# Mutating a nanobody against a wheat knottin

The target was the knottin scorpion toxin-like domain-containing protein of Triticum aestivum.

Target sequence: MQMRSATLCFLIILVLLGSSTHAENCNTHEITIDACVKPICKLACLASYGKHLREYGCTGSPPVICVCYVCHD

Starting nanobody, numbered sequentially along the chain: QVQLVESGGGLVQPGGSLRLSCAASGFISRIAFAGWYRQAPGKQRELVARFVNADYTYYADSVKGRFTISGDNAKNTVYLQMNSLKPEDTAVYYCNAYELTRGGGPTLSSYWGQGTQVTVSS

Co-folded model of the target and the binder:
């Protein structure tokens, strides 16, 4: 009982610390690209999100999803 | 079906200028980015210029300072202004554009034109 209560408090503290350490508001966005390759995904993400783009990449097998990692102040 | 139509090619003397246009025929919601490629006889197709927006424009080193890419979203048209043309610029020029459509989720689709000949010769 005591060990589970300490574990729960520890988990709650970790969640709060994780939340408080994020200064930017960041999300992922997906764009379907029939034959996703990294250069094209980059351009699609730039066209949609401009300077807020932080990272990008193709995912899936075959890769048809371009993921844009986007952060706002 | 959307088709890209290039125009403005032709024969020009060295040092001359041409303006290429690439217009989308049919309905297109938004050009997300576009570019011009060229292929000379016996050579591989090469990227000449690509336009995403004012802050993200690419030029091949061989054309920097001479060529300018621009777009008009109201007309779904992409332009390539070619100044100070050289015989080495002789090629078939191809337009390529990507459309971003929206609906259940964003989708990016690509289109190619059939090309326009540019010949720079005295």
């Amino acid at each position: 009982m005591q060990m589970r209560s300490a574990t729960l408090c520890f988990l709650i503290i970790l969640v709060l610390l994780g939340s408080s350490t994020h200064a930017e508001n960041c999300n992922t966005h997906e764009i379907t690209i029939d034959a996703c390759v990294k250069p094209i995904c980059k351009l699609a993400c730039l066209a949609s999100y401009g300077k807020h783009l932080r990272e990008y990449g193709c995912t899936g097998s075959p890769p048809v999803i371009c993921v844009c990692y986007v952060c706002h102040d | 079906q959307v088709q890209l139509v290039e125009s403005g090619g032709g024969l020009v003397q060295p040092g001359g200028s041409l303006r290429l246009s690439c217009a989308a025929s049919g309905f297109i919601s938004r050009i997300a980015f576009a570019g011009w490629y060229r292929q000379a006889p016996g050579k591989q197709r090469e990227l000449v210029a690509r336009f995403v927006n004012a802050d993200y424009t690419y030029y091949a080193d061989s054309v920097k300072g001479r060529f300018t890419i621009s777009g008009d979203n109201a007309k779904n048209t992409v332009y390539l202004q070619m100044n100070s043309l050289k015989p080495e610029d002789t090629a078939v020029y191809y337009c390529n554009a990507y459309e971003l459509t929206r609906g259940g989720g964003p989708t990016l689709s690509s289109y190619w034109g059939q090309g326009t000949q540019v010949t720079v010769s005295s």

All structures and outcomes described here were predicted by a model, and none was measured in an experiment.

## 1. Val52Leu

Val52Leu, in the nanobody's CDR2, gave a predicted gain and became the baseline. Valine had rested against Leu46 and Ala47 on the target's helix. Leucine, one carbon longer, kept both and also reached target Leu43. Elsewhere, binder Phe33 picked up target Ile40, and binder Leu108 picked up target Ala44. Fuller coverage of this hydrophobic helix face probably explains the gain.

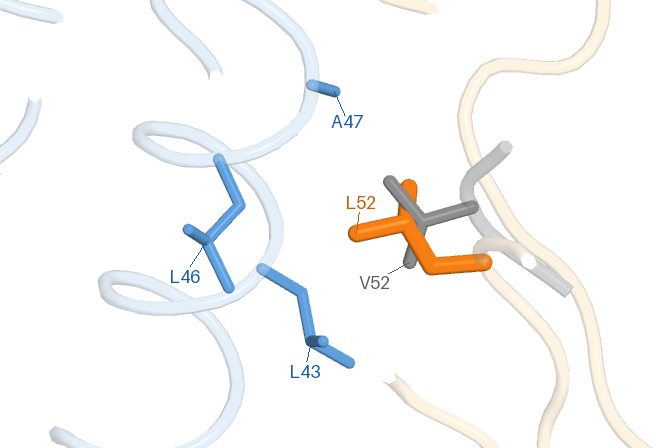
Val52Leu is shown with the old side chain in gray, the new one in orange, and target Leu43, Leu46 and Ala47 in blue. Only one of the repeated predictions is pictured each time, with dashes for its possible hydrogen bonds; some don't hold up in repeat predictions, and the text doesn't count them.

## 2. Phe33Leu and Thr107Ala

Pairing Phe33Leu in CDR1 with Thr107Ala in CDR3 caused a large predicted loss. In the baseline, the phenylalanine ring spanned target Ile40, Leu43 and Ala44, while the threonine lay against target Thr32. The mutant could not be placed reliably on the target. Losing the broad ring is a plausible cause, but the two mutations were not separated.

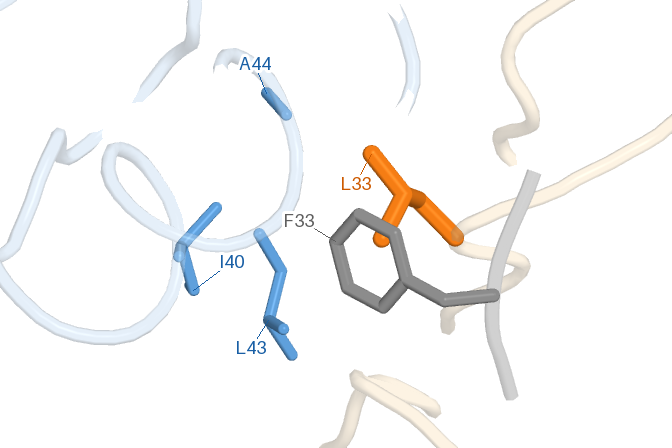
Phe33Leu is shown with target Ile40, Leu43 and Ala44.

## 3. Tyr98Val

A large predicted loss followed Tyr98Val in CDR3. Tyrosine had packed against target Ile40, near the start of the helix. The much shorter valine may be unable to bridge that distance, although the modelled complex was too uncertain to show its contacts.

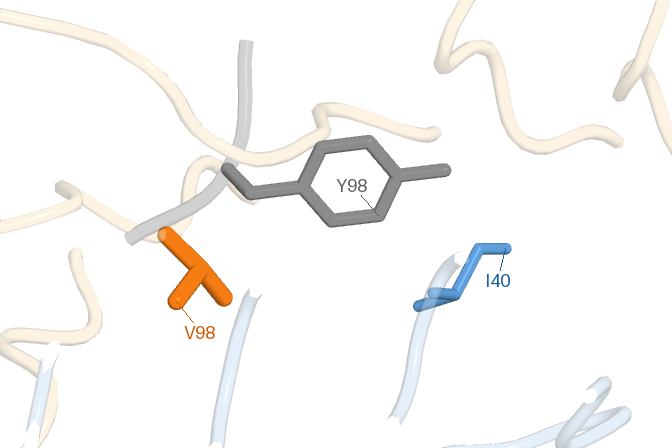
Tyr98Val appears beside target Ile40.

## 4. Arg50Ser

Arg50Ser in CDR2 left the prediction essentially unchanged and was not kept. Arginine had leaned on target Leu43, whereas serine only grazed that residue and Ile40. Meanwhile, binder Leu47 met target Pro39 and Ile40, and binder Tyr58 also met Pro39. These neighbours may have made up for the missing arginine.

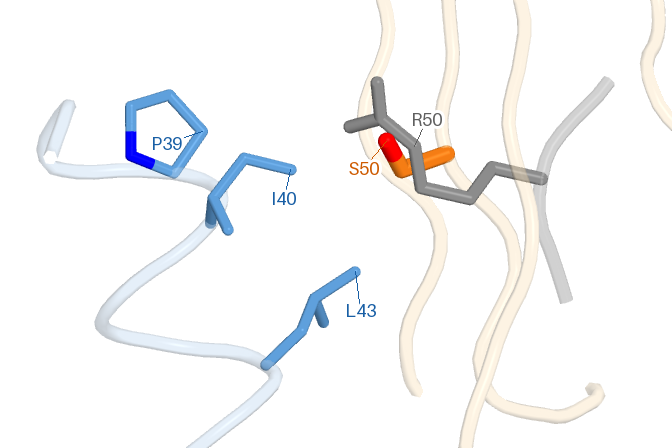
Arg50Ser is drawn with target Pro39, Ile40 and Leu43.

## 5. Gly104Arg

The CDR3 mutation Gly104Arg produced a predicted gain and joined Leu52 in the baseline. Neither residue made lasting contact with the target, so the contacts do not explain the result. Replacing glycine generally restricts a loop's motion, and arginine adds positive charge, but a role for either effect is conjecture.

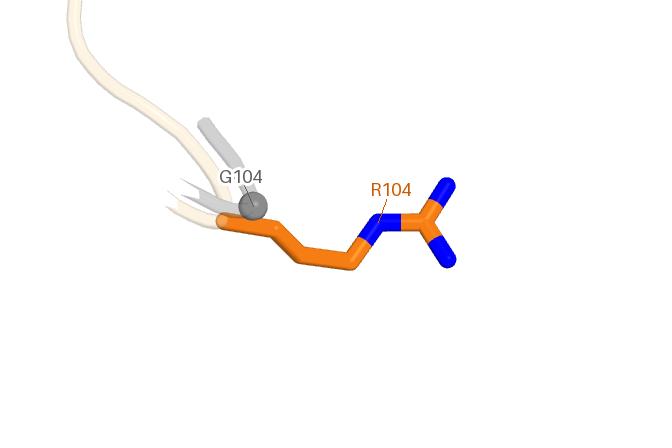
Gly104Arg is shown with no target residue near enough to draw.

## 6. Leu52Trp

Leu52Trp brought a large predicted loss. Tryptophan still touched target Leu46 and Ala47 but gave up Leu43, and a new contact between binder Arg50 and target Ile40 did not compensate. The rigid indole probably fitted the helix less well than leucine, showing that a bigger hydrophobic side chain need not reach more partners.

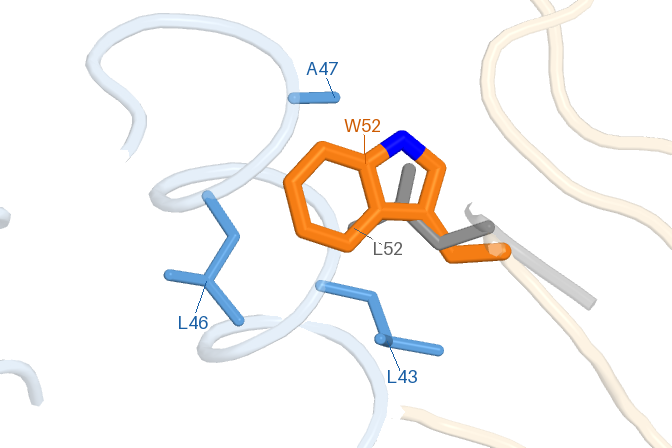
Leu52Trp appears with target Leu43, Leu46 and Ala47.

## 7. Arg50Lys and Thr107Val

Together, Arg50Lys and Thr107Val led to a large predicted loss. The original residues had contacted target Leu43 and Thr32, respectively, and no trustworthy arrangement emerged for the mutant. Both mutations look conservative, since lysine keeps the charge and valine keeps the branched shape. They remove a guanidinium group and a hydroxyl, however, and which change mattered remained unresolved.

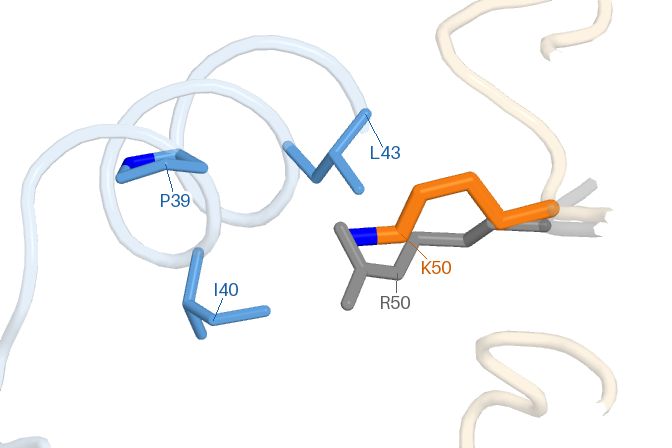
Arg50Lys is shown with target Pro39, Ile40 and Leu43, with the mutant overlaid on the earlier design's pose.

## 8. Leu52Val and Pro106Leu

The mutant combining the reversion Leu52Val with Pro106Leu in CDR3 showed a large predicted loss. Valine fell short of target Leu43, and binder Phe33 shifted from target Ile40 to Ala44, while binder Arg30 gained a hydrogen bond to the backbone of target Ala47.

Like proline, Leu106 packed against Ile31 on the target's strand and formed a backbone-to-backbone hydrogen bond with target Thr32. The contacts therefore cast more suspicion on position 52, without isolating it.

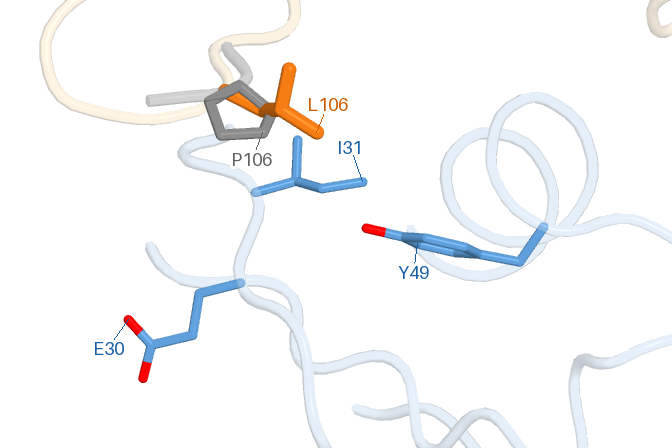
Pro106Leu is drawn with target Glu30, Ile31 and Tyr49.

## 9. Leu52Ile and Tyr56Phe

Two CDR2 mutations, Leu52Ile and Tyr56Phe, resulted in a large predicted loss. Isoleucine retained all of leucine's partners, and phenylalanine kept target Leu46 while adding Gly50. Only the contact between binder Phe33 and target Ile40 disappeared, which seems little for so large an effect. Isoleucine's branching next to the backbone or the missing tyrosine hydroxyl could have contributed.

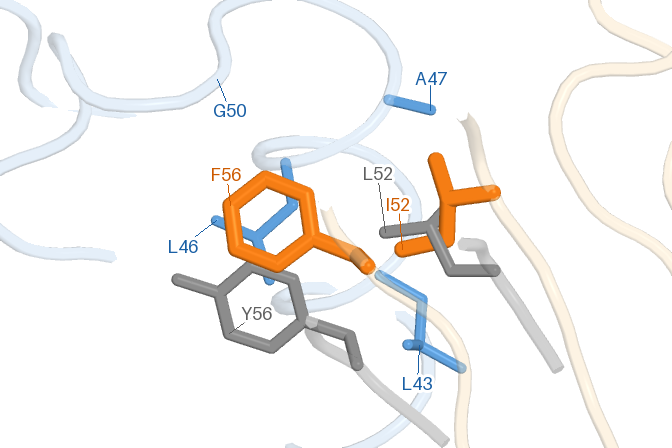
Leu52Ile and Tyr56Phe are shown with target Leu43, Leu46, Ala47 and Gly50.

## 10. Ala54Glu and Pro106Leu

Ala54Glu in CDR2 and Pro106Leu in CDR3 yielded a predicted gain, and both entered the baseline. Position 54 had no persistent target contact before or after. Leu106 preserved proline's packing against target Ile31 and its backbone hydrogen bond with Thr32.

The contact changes lay elsewhere: binder Phe33 engaged target Ala44 and binder Leu100 reached target Ala47, while binder Thr107 eased away from target Thr32. CDR3 may have settled more favorably against the helix, but neither mutation can be credited alone.

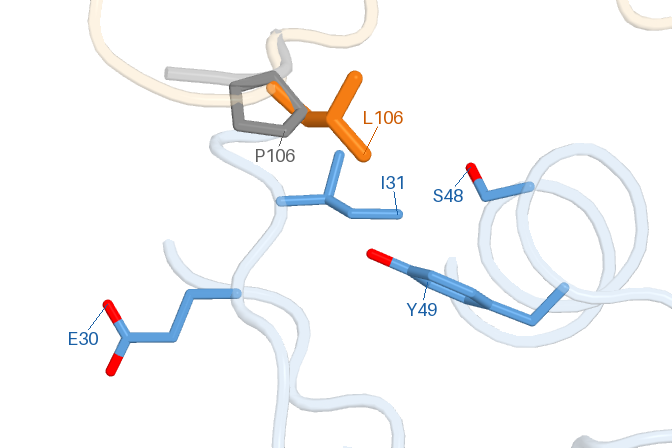
Pro106Leu appears with target Glu30, Ile31, Ser48 and Tyr49.

## 11. Ala32Ile

With Ala32Ile in CDR1 came a large predicted loss. Alanine had only brushed target Ala47. Isoleucine packed against it, but binder Leu100 lost its contact with that same residue, while binder Thr107 returned to target Thr32. The bulkier side chain may have competed with CDR3 for room, so a new contact can carry a cost nearby.

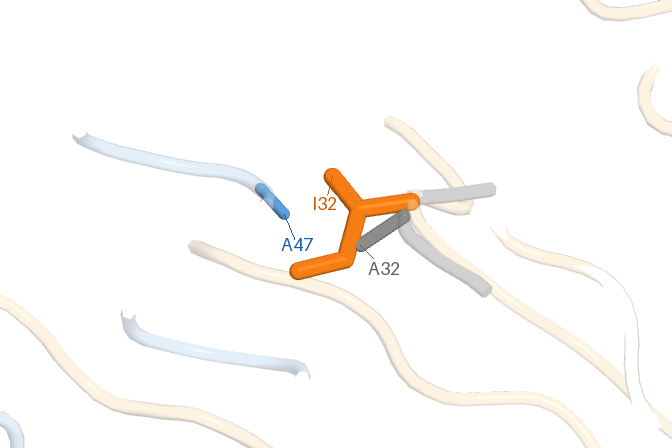
Ala32Ile is shown beside target Ala47.

## 12. Leu106Ser

Leu106Ser registered a predicted loss. Serine maintained both the contact with target Ile31 and the main-chain hydrogen bond with Thr32. On the helix, however, binder Phe33 lost target Ala44 and binder Leu100 lost target Ala47. A small polar side chain probably offers Ile31 less hydrophobic surface and may support the loop less well.

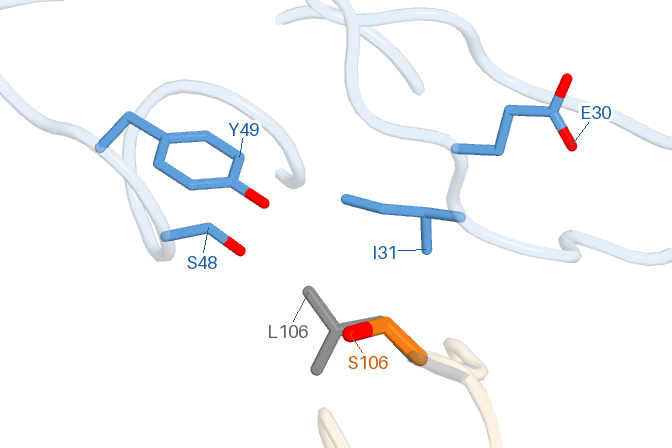
Leu106Ser is drawn with target Glu30, Ile31, Ser48 and Tyr49.

## 13. Leu52Ile and Thr107Gln

Combining Leu52Ile with Thr107Gln gave a large predicted loss. Glutamine packed against target Thr32, which threonine only skimmed in this baseline, and isoleucine again kept leucine's helix partners. Yet binder Phe33 parted from target Ile40, and binder Leu100 from target Ala47. Both mutants containing Ile52 lost that Ile40 contact, suggesting that isoleucine disturbed neighbouring packing, though each carried a second mutation.

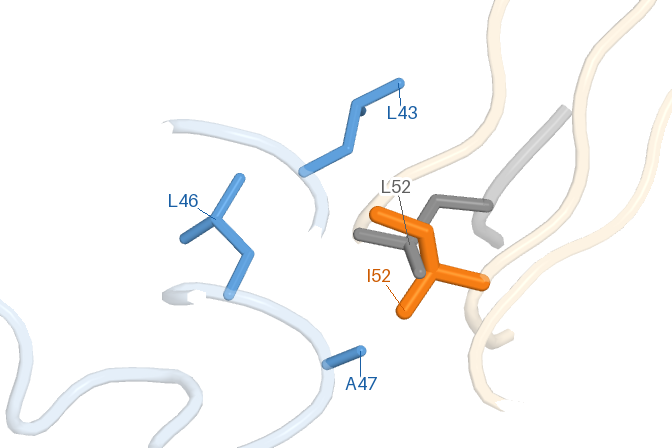
Leu52Ile appears with target Leu43, Leu46 and Ala47.

## 14. Leu52Val

On its own, Leu52Val caused a large predicted loss. The shorter side chain again missed target Leu43, and binder Leu100 left target Ala47. The hydrogen bond from binder Arg30 to the Ala47 backbone reappeared without rescuing the design. This supports the inference that valine was the harmful part of mutant 8.

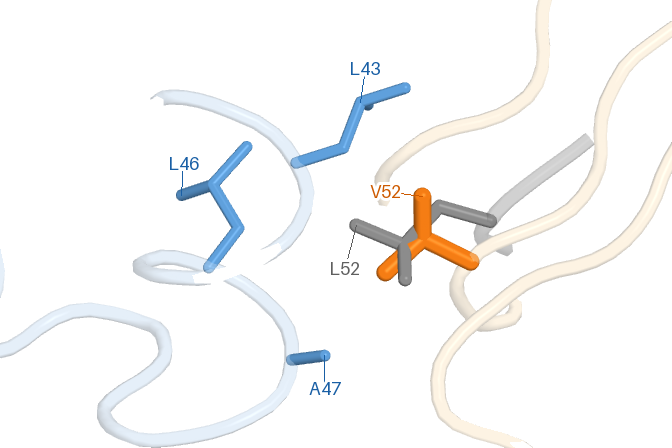
Leu52Val is shown with target Leu43, Leu46 and Ala47.

## 15. Leu106Asn

The outcome of Leu106Asn was a predicted loss. Asparagine held the same contacts with target Ile31 and Thr32, but binder Leu100 no longer reached target Ala47. Because asparagine is close to leucine in size, this result and the serine mutant together suggest that hydrophobic character matters here. The backbone hydrogen bond survived in every variant, so it could not account for their differences.

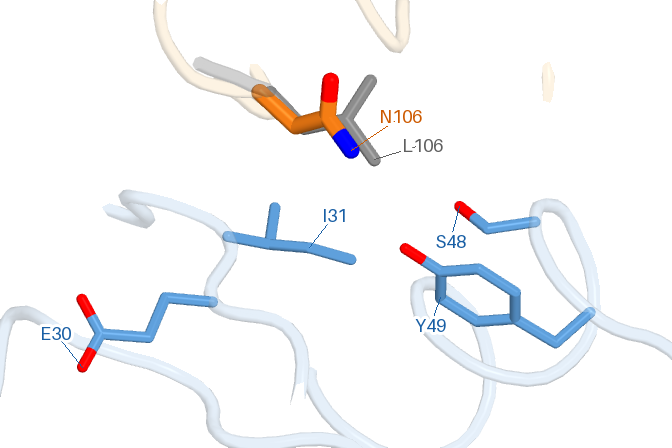
Leu106Asn appears with target Glu30, Ile31, Ser48 and Tyr49.

## 16. Ala32Met

Ala32Met ended in a large predicted loss. Methionine turned alanine's glancing touch on target Ala47 into close packing, while binder Leu100 lost its place there. A flexible, unbranched side chain thus fared like isoleucine, pointing to bulk as the likely problem.

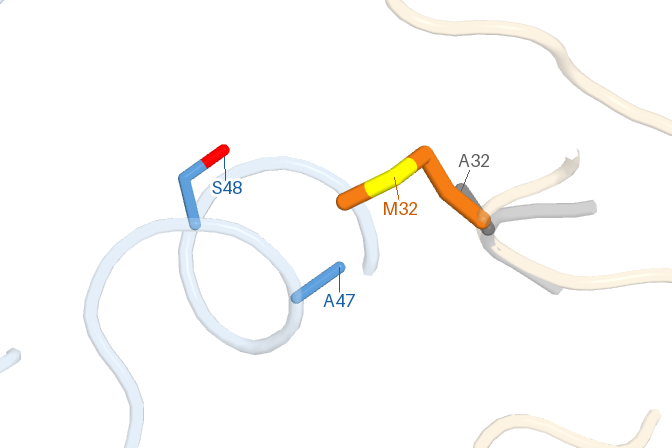
Ala32Met is drawn with target Ala47 and Ser48.

## The final design and what the target favors

The best design was mutant 10, carrying Val52Leu, Ala54Glu, Gly104Arg and Pro106Leu. It showed a large predicted gain over the starting nanobody, and its interface was modelled with confidence.

Final sequence: QVQLVESGGGLVQPGGSLRLSCAASGFISRIAFAGWYRQAPGKQRELVARFLNEDYTYYADSVKGRFTISGDNAKNTVYLQMNSLKPEDTAVYYCNAYELTRGRGLTLSSYWGQGTQVTVSS

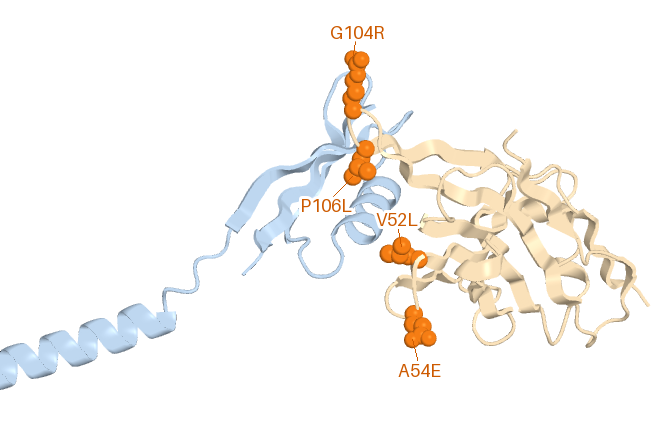
The whole final complex is shown with the target in pale blue, the binder in pale orange, and side chains that differ from the start as orange spheres.

The predictions favor a binder that covers the target's hydrophobic helix face, formed by Ile40, Leu43, Ala44, Leu46 and Ala47. On the nanobody, this means aromatic side chains at 33 and 98 and leucine at 52, supported by Tyr56 and Leu100. Arg50 also touched the helix, although serine served about equally well.

Along the target's strand, the predictions favor backbone hydrogen bonds from binder positions 106 and 108 to target Thr32, with leucines at those positions covering target Ile31, Ile33 and Ala44. Binder Arg104 helped without a steady contact, while the separate value of Glu54 is unknown.

The predictions argue against valine or tryptophan at binder position 52, valine at 98, bulky residues at 32 and small polar residues at 106. Ile52, Leu33, Lys50, Phe56 and replacements for Thr107 also deserve caution, though their predicted losses were seen only alongside another mutation.